# Mutations in a minibinder against a bacterial MaoC-like domain-containing protein

Target, a bacterial MaoC-like domain-containing protein: MAAERIPGIPTLANRVGDVLGVSDWLTVGQDRIDAFAGATGDDQWIHTDPERAARESPYGTTVAHGLLTLSLLPVLAAQAFAVDDVATKLNYGFNRVRFTAPVPAGGRVRAGFRLKAVEPQDGRRHLITVEATVELEGSPRPACVAEMLVVYVE

Starting minibinder: SMTPRELAEHYIDVLENNGLEAFKDLFFEDFEDEEFIEKYGEARMLNMFEMVIDFYLNGGDFVI

This is the structural model for those sequences.
């Protein structure tokens, strides 16, 4: 599904409270989990050992790192919405992050993005606060909820 | 006849709806049931107890 196009910062500022868009589904496979474990050094058995997870995990499978799920947000946001007439988009940080359900290996996630605030910084910079809710397919609980901070420079 | 994930989610629901003591009472009743332990595994059940306690102590977040 194509990202929702927002014609510029003035239009974005009128959308506070709205869901700006929802990403496509993304499968979180074991190969992706293993790559993240290798990149970070967090290779705990709960993420990387499917046979032990089948025997001893509360969930019966390996699960993604919470931080892996969080790390997907920039690519999922790009699928969900785009703001026109900006020169630069900076991933500025997060206010808060909650990991609310483990993502099993092979599970599918998508994220919805709700605009919480648009705050002018100076005449060309705008601080955008977006609440990302990462949905886990088949789960009544989201996988992750995070407040993303993005700076747009016109 | 729940999957391991369904059982874990059930214990979380009991904790959230009925409190820590209700969860502990249910868990230990299940843990003392030999047929239940054969189905789910002792190591898994102990890891599940720790997971639910960590969830409680961390205000409803998973540590992963």
């Amino acid at each position: 599904m194509a990202a929702e196009r927002i014609p510029g910062i003035p239009t974005l500022a009128n959308r506070v409270g709205d869901v700006l868009g929802v990403s496509d589904w993304l499968t979180v496979g074991q190969d992706r989990i293993d790559a993240f474990a290798g990149a970070t050094g967090d290779d705990q058995w709960i993420h990387t050992d499917p046979e032990r997870a089948a025997r001893e995990s509360p969930y019966g499978t390996t699960v993604a790192h919470g931080l892996l799920t969080l790390s997907l947000l920039p690519v999922l946001a790009a699928q969900a919405f785009a703001v026109d007439d900006v020169a630069t988009k900076l991933n500025y940080g997060f206010n808060r992050v909650r990991f609310t359900a483990p993502v099993p290996a092979g599970g599918r996630v998508r994220a919805g993005f709700r605009l919480k605030a648009v705050e002018p910084q100076d005449g060309r910079r705008h601080l955008i606060t977006v609440e990302a809710t990462v949905e886990l397919e088949g789960s009544p609980r989201p996988a992750c909820v995070a407040e993303m901070l993005v700076v747009y420079v016109e | 006849s729940m999957t391991p994930r369904e059982l874990a989610e059930h214990y979380i629901d009991v904790l959230e709806n009925n409190g820590l003591e209700a969860f502990k009472d249910l868990f230990f009743e299940d843990f003392e049931d030999e047929e239940f332990i054969e189905k789910y595994g002792e190591a898994r059940m102990l890891n599940m107890f720790e997971m639910v306690i960590d969830f409680y102590l961390n205000g409803g977040d998973f540590v992963i």

All structures and binding outcomes described here are computational predictions, and none has been measured.

## The interface near target Arg55, Pro58 and Arg98

The first mutant, Y40E, replaces a tyrosine in binder helix 3 that only grazes the target's Arg55. Predicted binding is much weaker than for the starting design, which remains the running best. The mutant cannot be placed reliably on the target. So slight a contact does not explain the loss, and the ring may instead help support the binder's own fold.

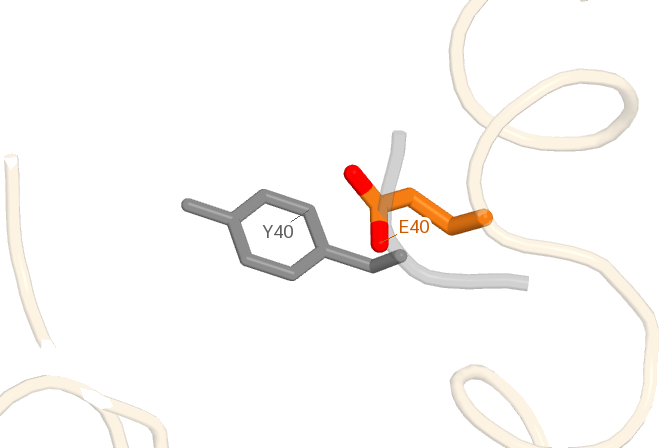
Y40E overlaid on the starting pose, with the old side chain gray and the new one orange; target residues, blue in the close-ups, are too distant to appear here. The close-ups each come from a single predicted structure, whose polar contacts are dashed; a bond that most other predictions lack is treated as absent in the text.

A8L enlarges an alanine in binder helix 1 that lies just within reach of target Pro58 and Tyr59. The mutation is expected to hurt and is not kept. No dependable binding pose emerges, possibly because leucine needs more room than this position offers.

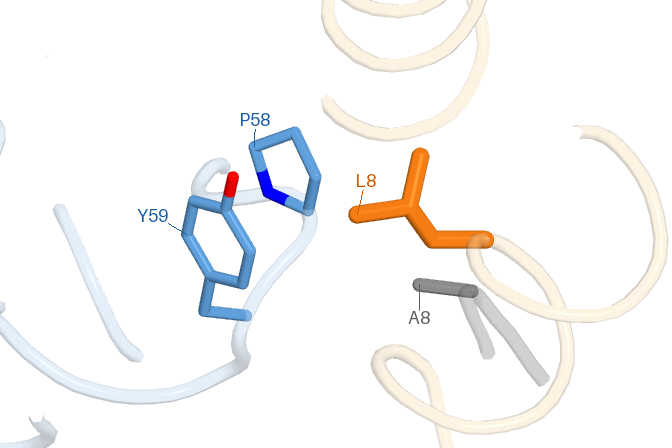
A8L beside target Pro58 and Tyr59.

In the binder's C-terminal loop, D61N removes the charge from an aspartate that rests against target Arg98 and forms a salt bridge with it. This mutant is predicted to bind more tightly and becomes the running best. Asn61 still lies against Arg98, and binder Arg44 gains a hydrogen bond to the backbone of target Arg55. The salt bridge appears dispensable, perhaps because a neutral amide of the same size keeps the fit while being easier to strip of water.

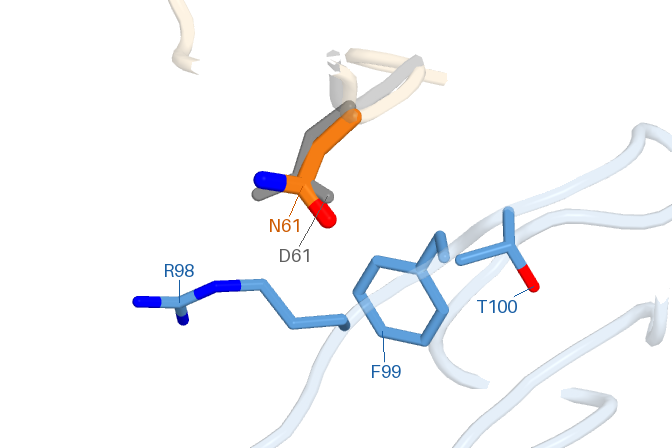
D61N with target Arg98, Phe99 and Thr100.

## The target's Ala54–Gly60 and Phe99–Pro104 segments

P4R/F62H alters two separate parts of the binder. Pro4, in helix 1, brushes target Pro58, Tyr59 and Gly60, while Phe62, in the C-terminal loop, forms a backbone hydrogen bond with target Phe99 and lies across Thr100, Ala101 and Pro102. The pair brings a large predicted loss and is discarded. With no reliable pose, the new contacts are unknown. A more polar ring at 62 or a long charged side chain at 4 could be responsible, and this mutant cannot separate them.

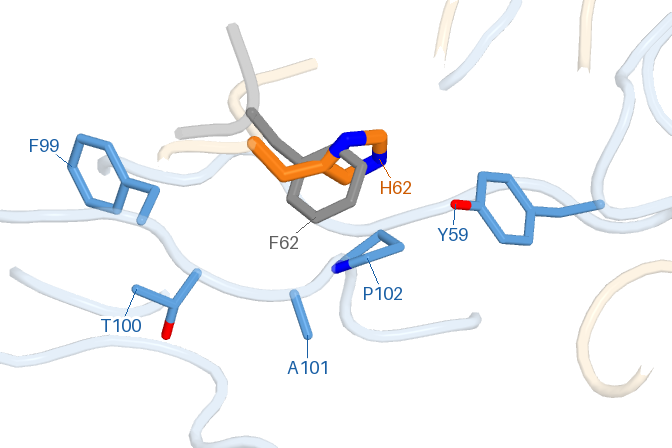
The F62H mutation of the double mutant, with target Tyr59 and Phe99 to Pro102.

P4A changes only the binder proline, with its light contacts to target Pro58, Tyr59 and Gly60. Predicted binding is weaker, so the proline stays. Ala4 keeps just a faint contact with Pro58, although binder Ala8 now settles against that residue. Proline's rigid ring may set the start of helix 1 against the target loop better than alanine does.

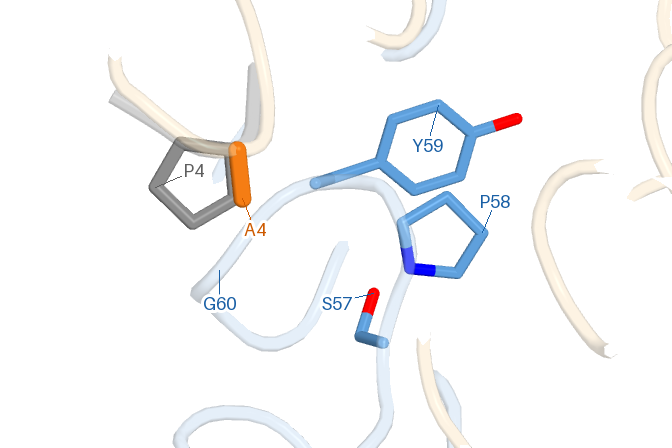
P4A next to target Ser57, Pro58, Tyr59 and Gly60.

R44Y replaces an arginine in binder helix 4 that hydrogen-bonds to the backbone of target Ala54, Arg55 and Ser57 and leans on Glu56, Ser57 and Pro58. It is expected to hurt greatly and is set aside. The modelled complex has no trustworthy pose. Arginine can offer hydrogen bonds to several carbonyls at the end of a target helix, an arrangement that tyrosine's lone hydroxyl probably cannot reproduce.

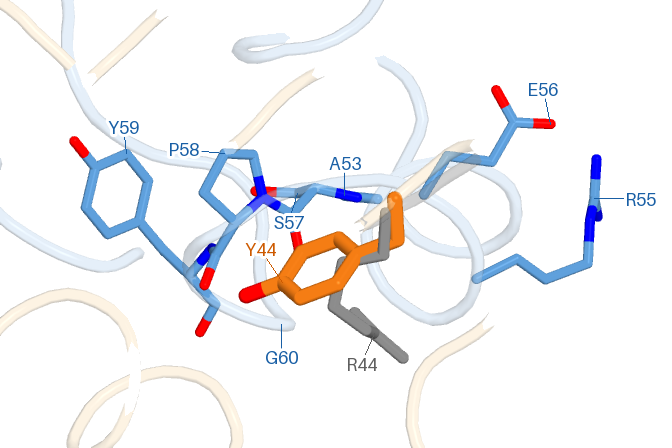
R44Y overlaid on the earlier design's pose, with the target segment from Ala53 to Gly60.

A8D puts a carboxylate where binder Ala8 lightly meets target Pro58 and Tyr59. The mutant is predicted to bind far more weakly, leaving D61N as the running best. As with leucine here, the pose is uncertain. Aspartate is also larger than alanine, and it probably adds the cost of burying a charge beside two rings.

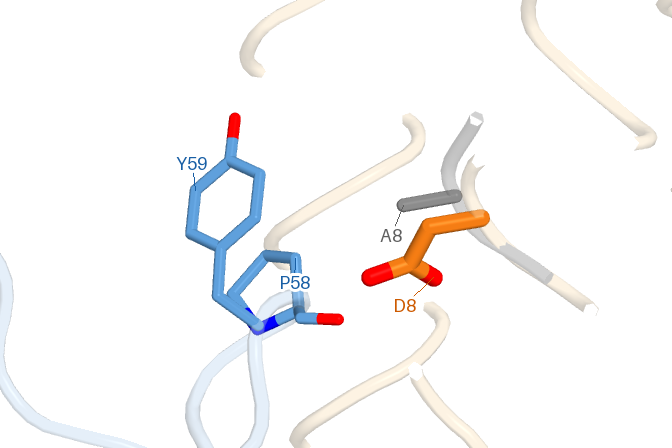
A8D overlaid on the earlier design's pose, near target Pro58 and Tyr59.

## Binder helices 1, 2 and 4

R5M/A43K changes binder Arg5, which lies against target Tyr59 and hydrogen-bonds to the backbone of Pro102, along with binder Ala43, which touches target Glu56. The result is a predicted gain, and both mutations join D61N in the running best. Met5 gives up the hydrogen bond but contacts Tyr59, Pro102 and Pro104, a ring-lined patch that should suit a flexible nonpolar side chain. Lys43 stays against Glu56 and may complement its charge, though no salt bridge is seen. Neither mutation can be credited alone.

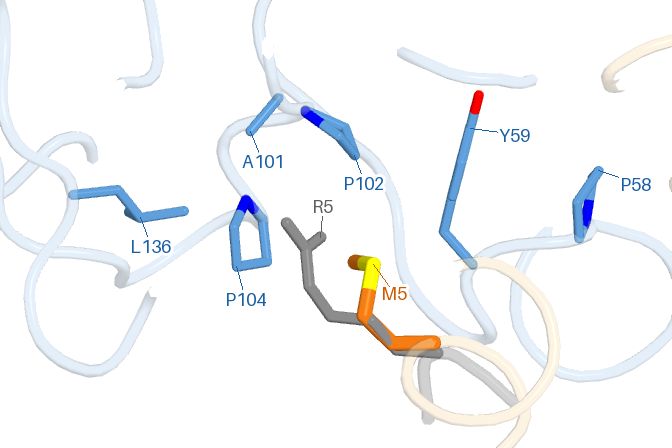
The R5M mutation of the double mutant, with target Pro58, Tyr59, Pro102 and Pro104 among its neighbors.

D25E lengthens an aspartate in binder helix 2 that has no consistent contact with the target. Predicted binding is essentially unchanged, and the mutation is not adopted. Glu25 does not engage the target either, as might be expected of a conservative change away from the interface.

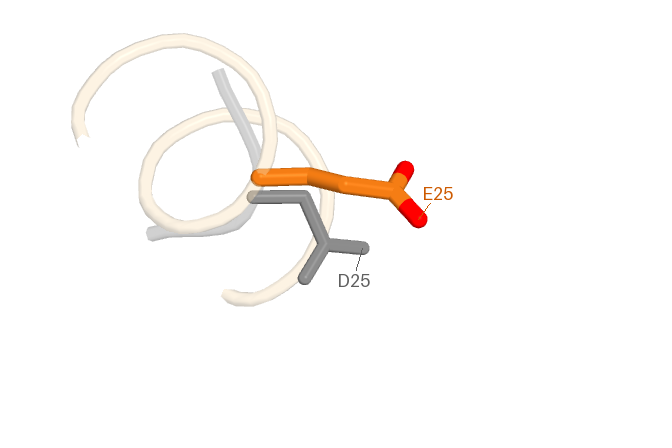
D25E, with no target residue near enough to be drawn.

R44Y is next made in the updated running best, where binder Arg44 hydrogen-bonds to the backbone of target Ala54 and Ser57 and rests on Glu56 and Ser57. Again the predicted loss is large, and arginine is retained. This time Tyr44 can be placed: it contacts target Ser57 and Pro58 and hydrogen-bonds to the Pro58 backbone. Binder Asn47 loses its packing against Pro58, while binder Ile64 gains packing against target Gly66. The new contacts seem a poor substitute for arginine's hold on the Ala54 and Ser57 backbone.

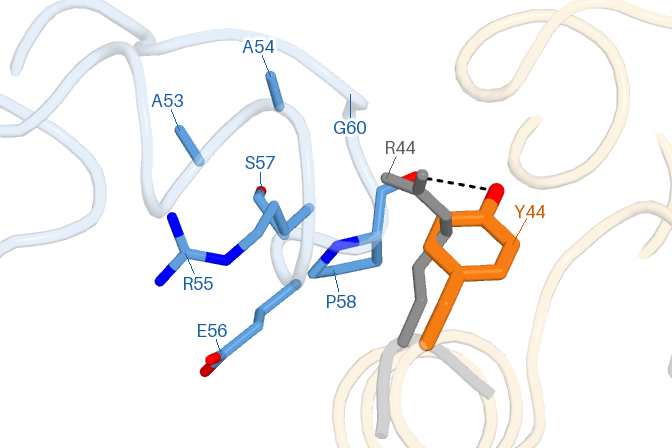
R44Y among target residues Ala53 to Pro58 and Gly60.

A8L is also revisited, with binder Ala8 now only skimming target Pro58. The mutant is predicted to bind more weakly than the running best and is dropped. Both Leu8 and binder Ile64 come to rest against target Tyr59, so the added contacts do not account for the loss. Taken with the earlier mutants at position 8, it suggests that anything much larger than alanine disturbs the fit.

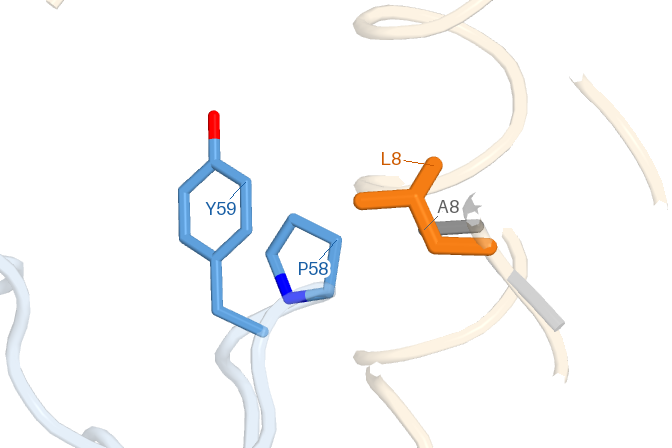
A8L in the updated binder, facing target Pro58 and Tyr59.

## Binder helix 1 opposite target Arg141 and Pro102

D13Y exchanges a binder aspartate, salt-bridged to target Arg141, for an aromatic residue. This is expected to hurt, and the running best stands. Tyr13 finds no lasting contact with the target. The cause could be less negative charge near Arg141 or a bulky ring with nothing to cover, and need not be the broken bridge itself.

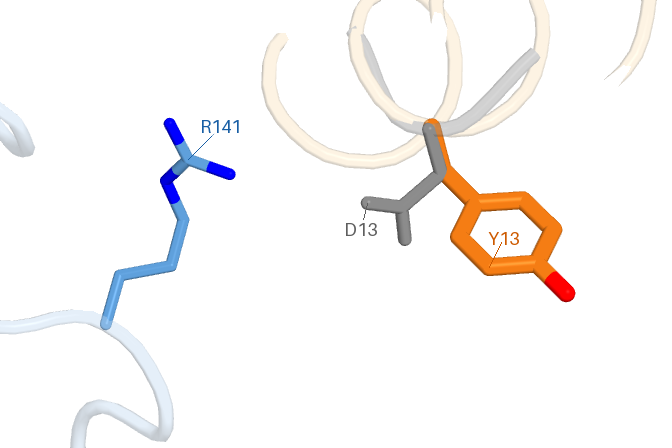
D13Y opposite target Arg141.

I12V trims a methyl group from a binder isoleucine that is in marginal contact with target Arg141. Predicted binding is weaker, so isoleucine is kept. Val12 touches Arg141 just as lightly, and the contacts offer no explanation. Valine may pack less well within the binder or favor the helix less.

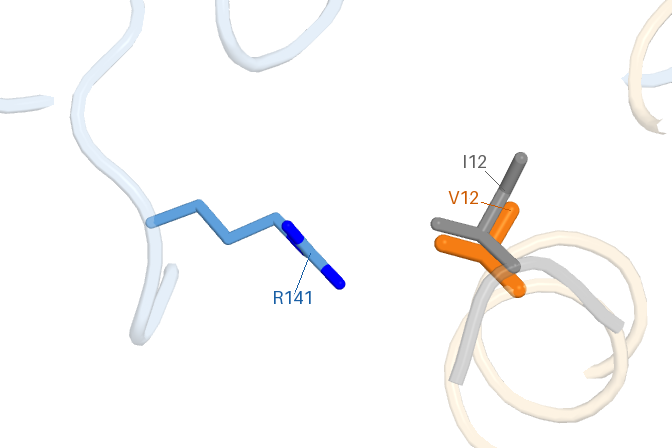
I12V near target Arg141.

M5K returns a positive charge to the position where binder Met5 lies against target Tyr59, Pro102 and Pro104. The outcome is a predicted loss, and methionine stays. Lys5 keeps Tyr59 but contacts neither proline. Binder Pro4 also parts from target Gly60, and binder Ile64 trades its backbone hydrogen bond with target Gly66 for simple packing. The proline patch seems to prefer a nonpolar tip, which supports methionine at 5 without revealing how much Lys43 contributes.

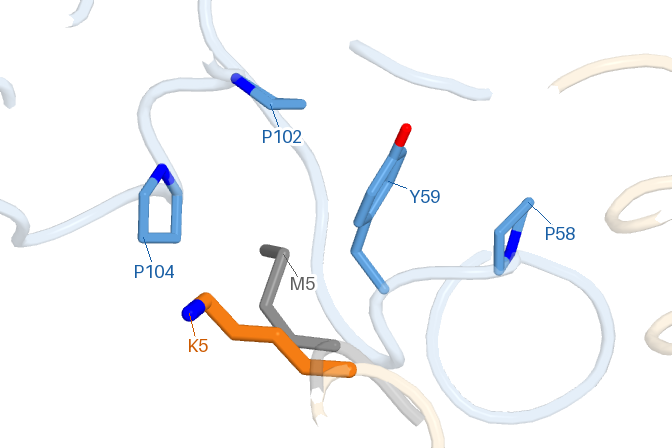
M5K with target Pro58, Tyr59, Pro102 and Pro104.

E16A removes the carboxylate through which binder Glu16 forms a salt bridge with target Arg141. The mutant is predicted to bind more weakly and is not carried forward. Ala16 makes no stable contact with the target. Because no other contact changes, the charge pair is the likely reason to favor glutamate here.

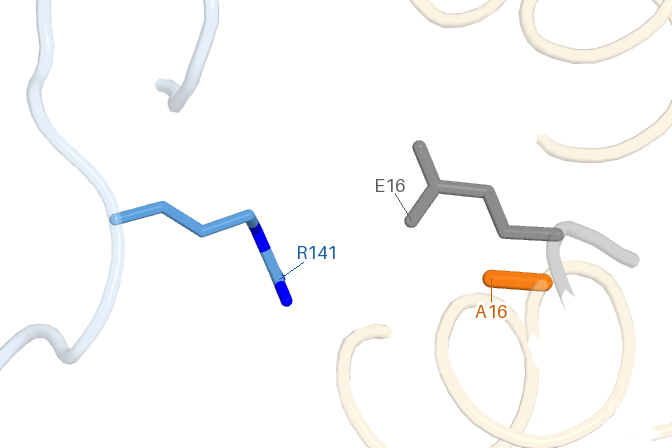
E16A opposite target Arg141.

## Around target Tyr59, Gly66, Pro102 and Arg141

M51Y introduces a ring in binder helix 4, where Met51 nestles against target Pro58 and Tyr59. It is expected to hurt badly, and the running best is unchanged. Tyr51 touches the same residues and binder Arg44 gains contact with Pro58, but the backbone hydrogen bond between binder Ile64 and target Gly66 disappears. A rigid, wider side chain may shift the binder on the target, whereas methionine can bend to fit.

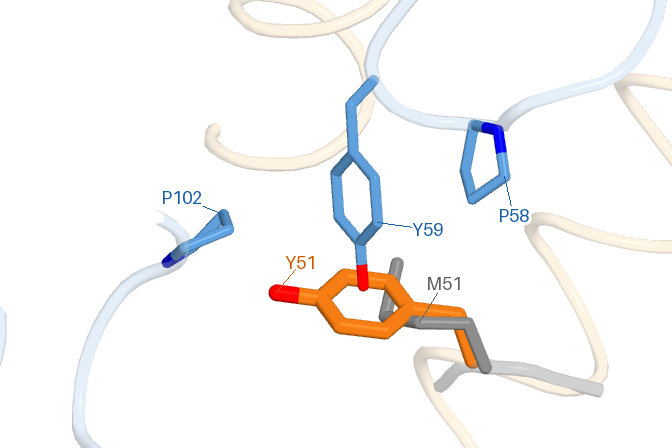
M51Y with target Pro58, Tyr59 and Pro102.

I64Q makes the binder's last residue polar. Ile64 forms a backbone hydrogen bond with target Gly66 and sits against target Pro102. Predicted binding is weaker, and the mutation is left out. Gln64 hydrogen-bonds to the Gly66 backbone and contacts Gly66 and Phe99, but no longer covers Pro102. Losing that nonpolar contact, along with the original backbone pairing, probably outweighs what glutamine adds.

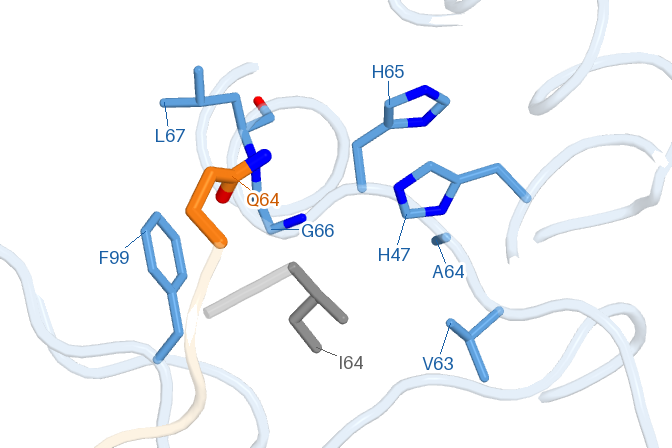
I64Q with nearby target residues, including His47, His65, Gly66 and Phe99.

D13E extends by one carbon the binder aspartate that pairs with target Arg141. Predicted binding stays about level, so aspartate remains. Glu13 has no persistent target contact, which suggests that this particular salt bridge matters little. The loss predicted for D13Y is therefore more likely due to removing the charge or adding the ring.

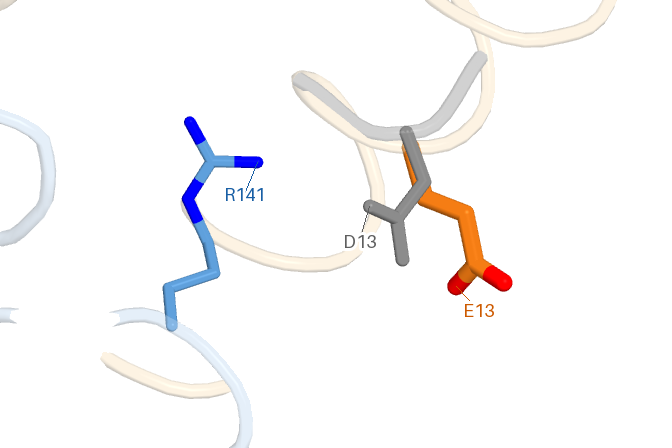
D13E opposite target Arg141.

E9M replaces a glutamate in binder helix 1 that makes no regular contact with the target. This mutant is predicted to bind much more tightly and becomes the running best. Met9 reaches target Pro102, binder Ala8 now rests on target Tyr59, and binder Phe62 adds packing against target Phe99. The salt bridge from binder Asp13 to target Arg141 is lost. One helical turn from Met5, the new methionine probably extends the nonpolar cover over Pro102 and helps the neighboring residues seat more closely.

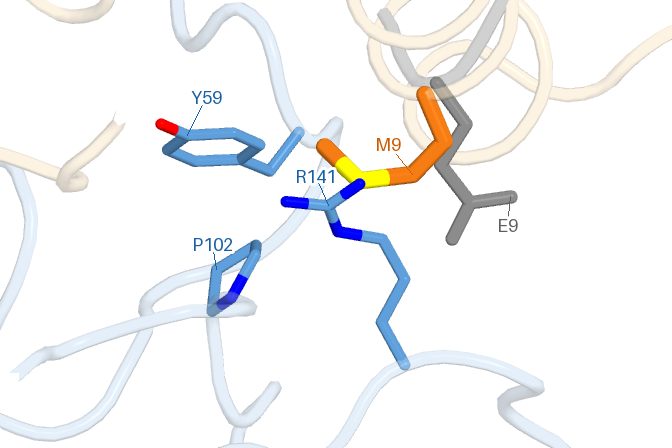
E9M with target Tyr59, Pro102 and Arg141.

## The whole interface

The best design overall carries R5M/E9M/A43K/D61N. Its modelled interface is confident, and its predicted binding is much stronger than that of the starting design.

Final minibinder: SMTPMELAMHYIDVLENNGLEAFKDLFFEDFEDEEFIEKYGEKRMLNMFEMVIDFYLNGGNFVI

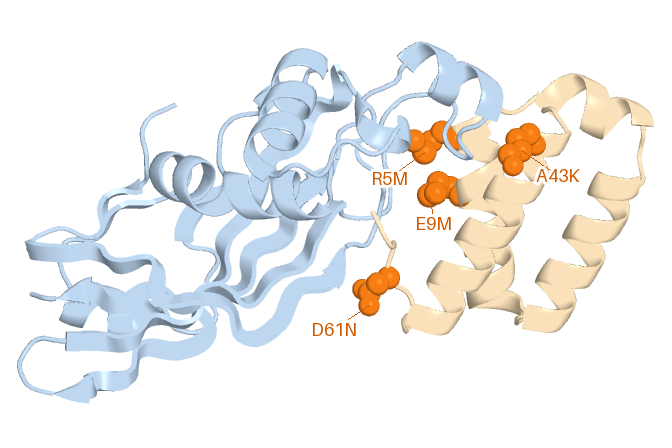
The final complex, with the target pale blue, the binder pale orange and the side chains that differ from the start shown as orange spheres.

The predictions favor nonpolar side chains over the target's Pro58, Tyr59, Pro102 and Pro104. On the binder, that means flexible methionines at 5, 9 and 51, isoleucine at 64, proline at 4 and a small alanine at 8. Binder Phe62 also covers Pro102, though it was never changed alone, and it and Ile64 pair through their backbones with target Phe99 and Gly66, respectively.

Among the binder's polar residues, the predictions favor arginine at 44 for the backbone of target Ala54 and Ser57, glutamate at 16 for target Arg141, and neutral asparagine over aspartate at 61 beside target Arg98. An acidic residue is preferred to tyrosine at 13, even without a salt bridge. Binder Lys43, Asn47 and Met48 line target Glu56 and Pro58, but their separate contributions are untested.

The changes predicted to weaken binding, and so best avoided, include bulk or charge at binder position 8, tyrosine at 44 or 51, lysine at 5 and glutamine at 64. Binder Tyr40 and Ile12 are also favored over the replacements tried, despite their slight contact with the target.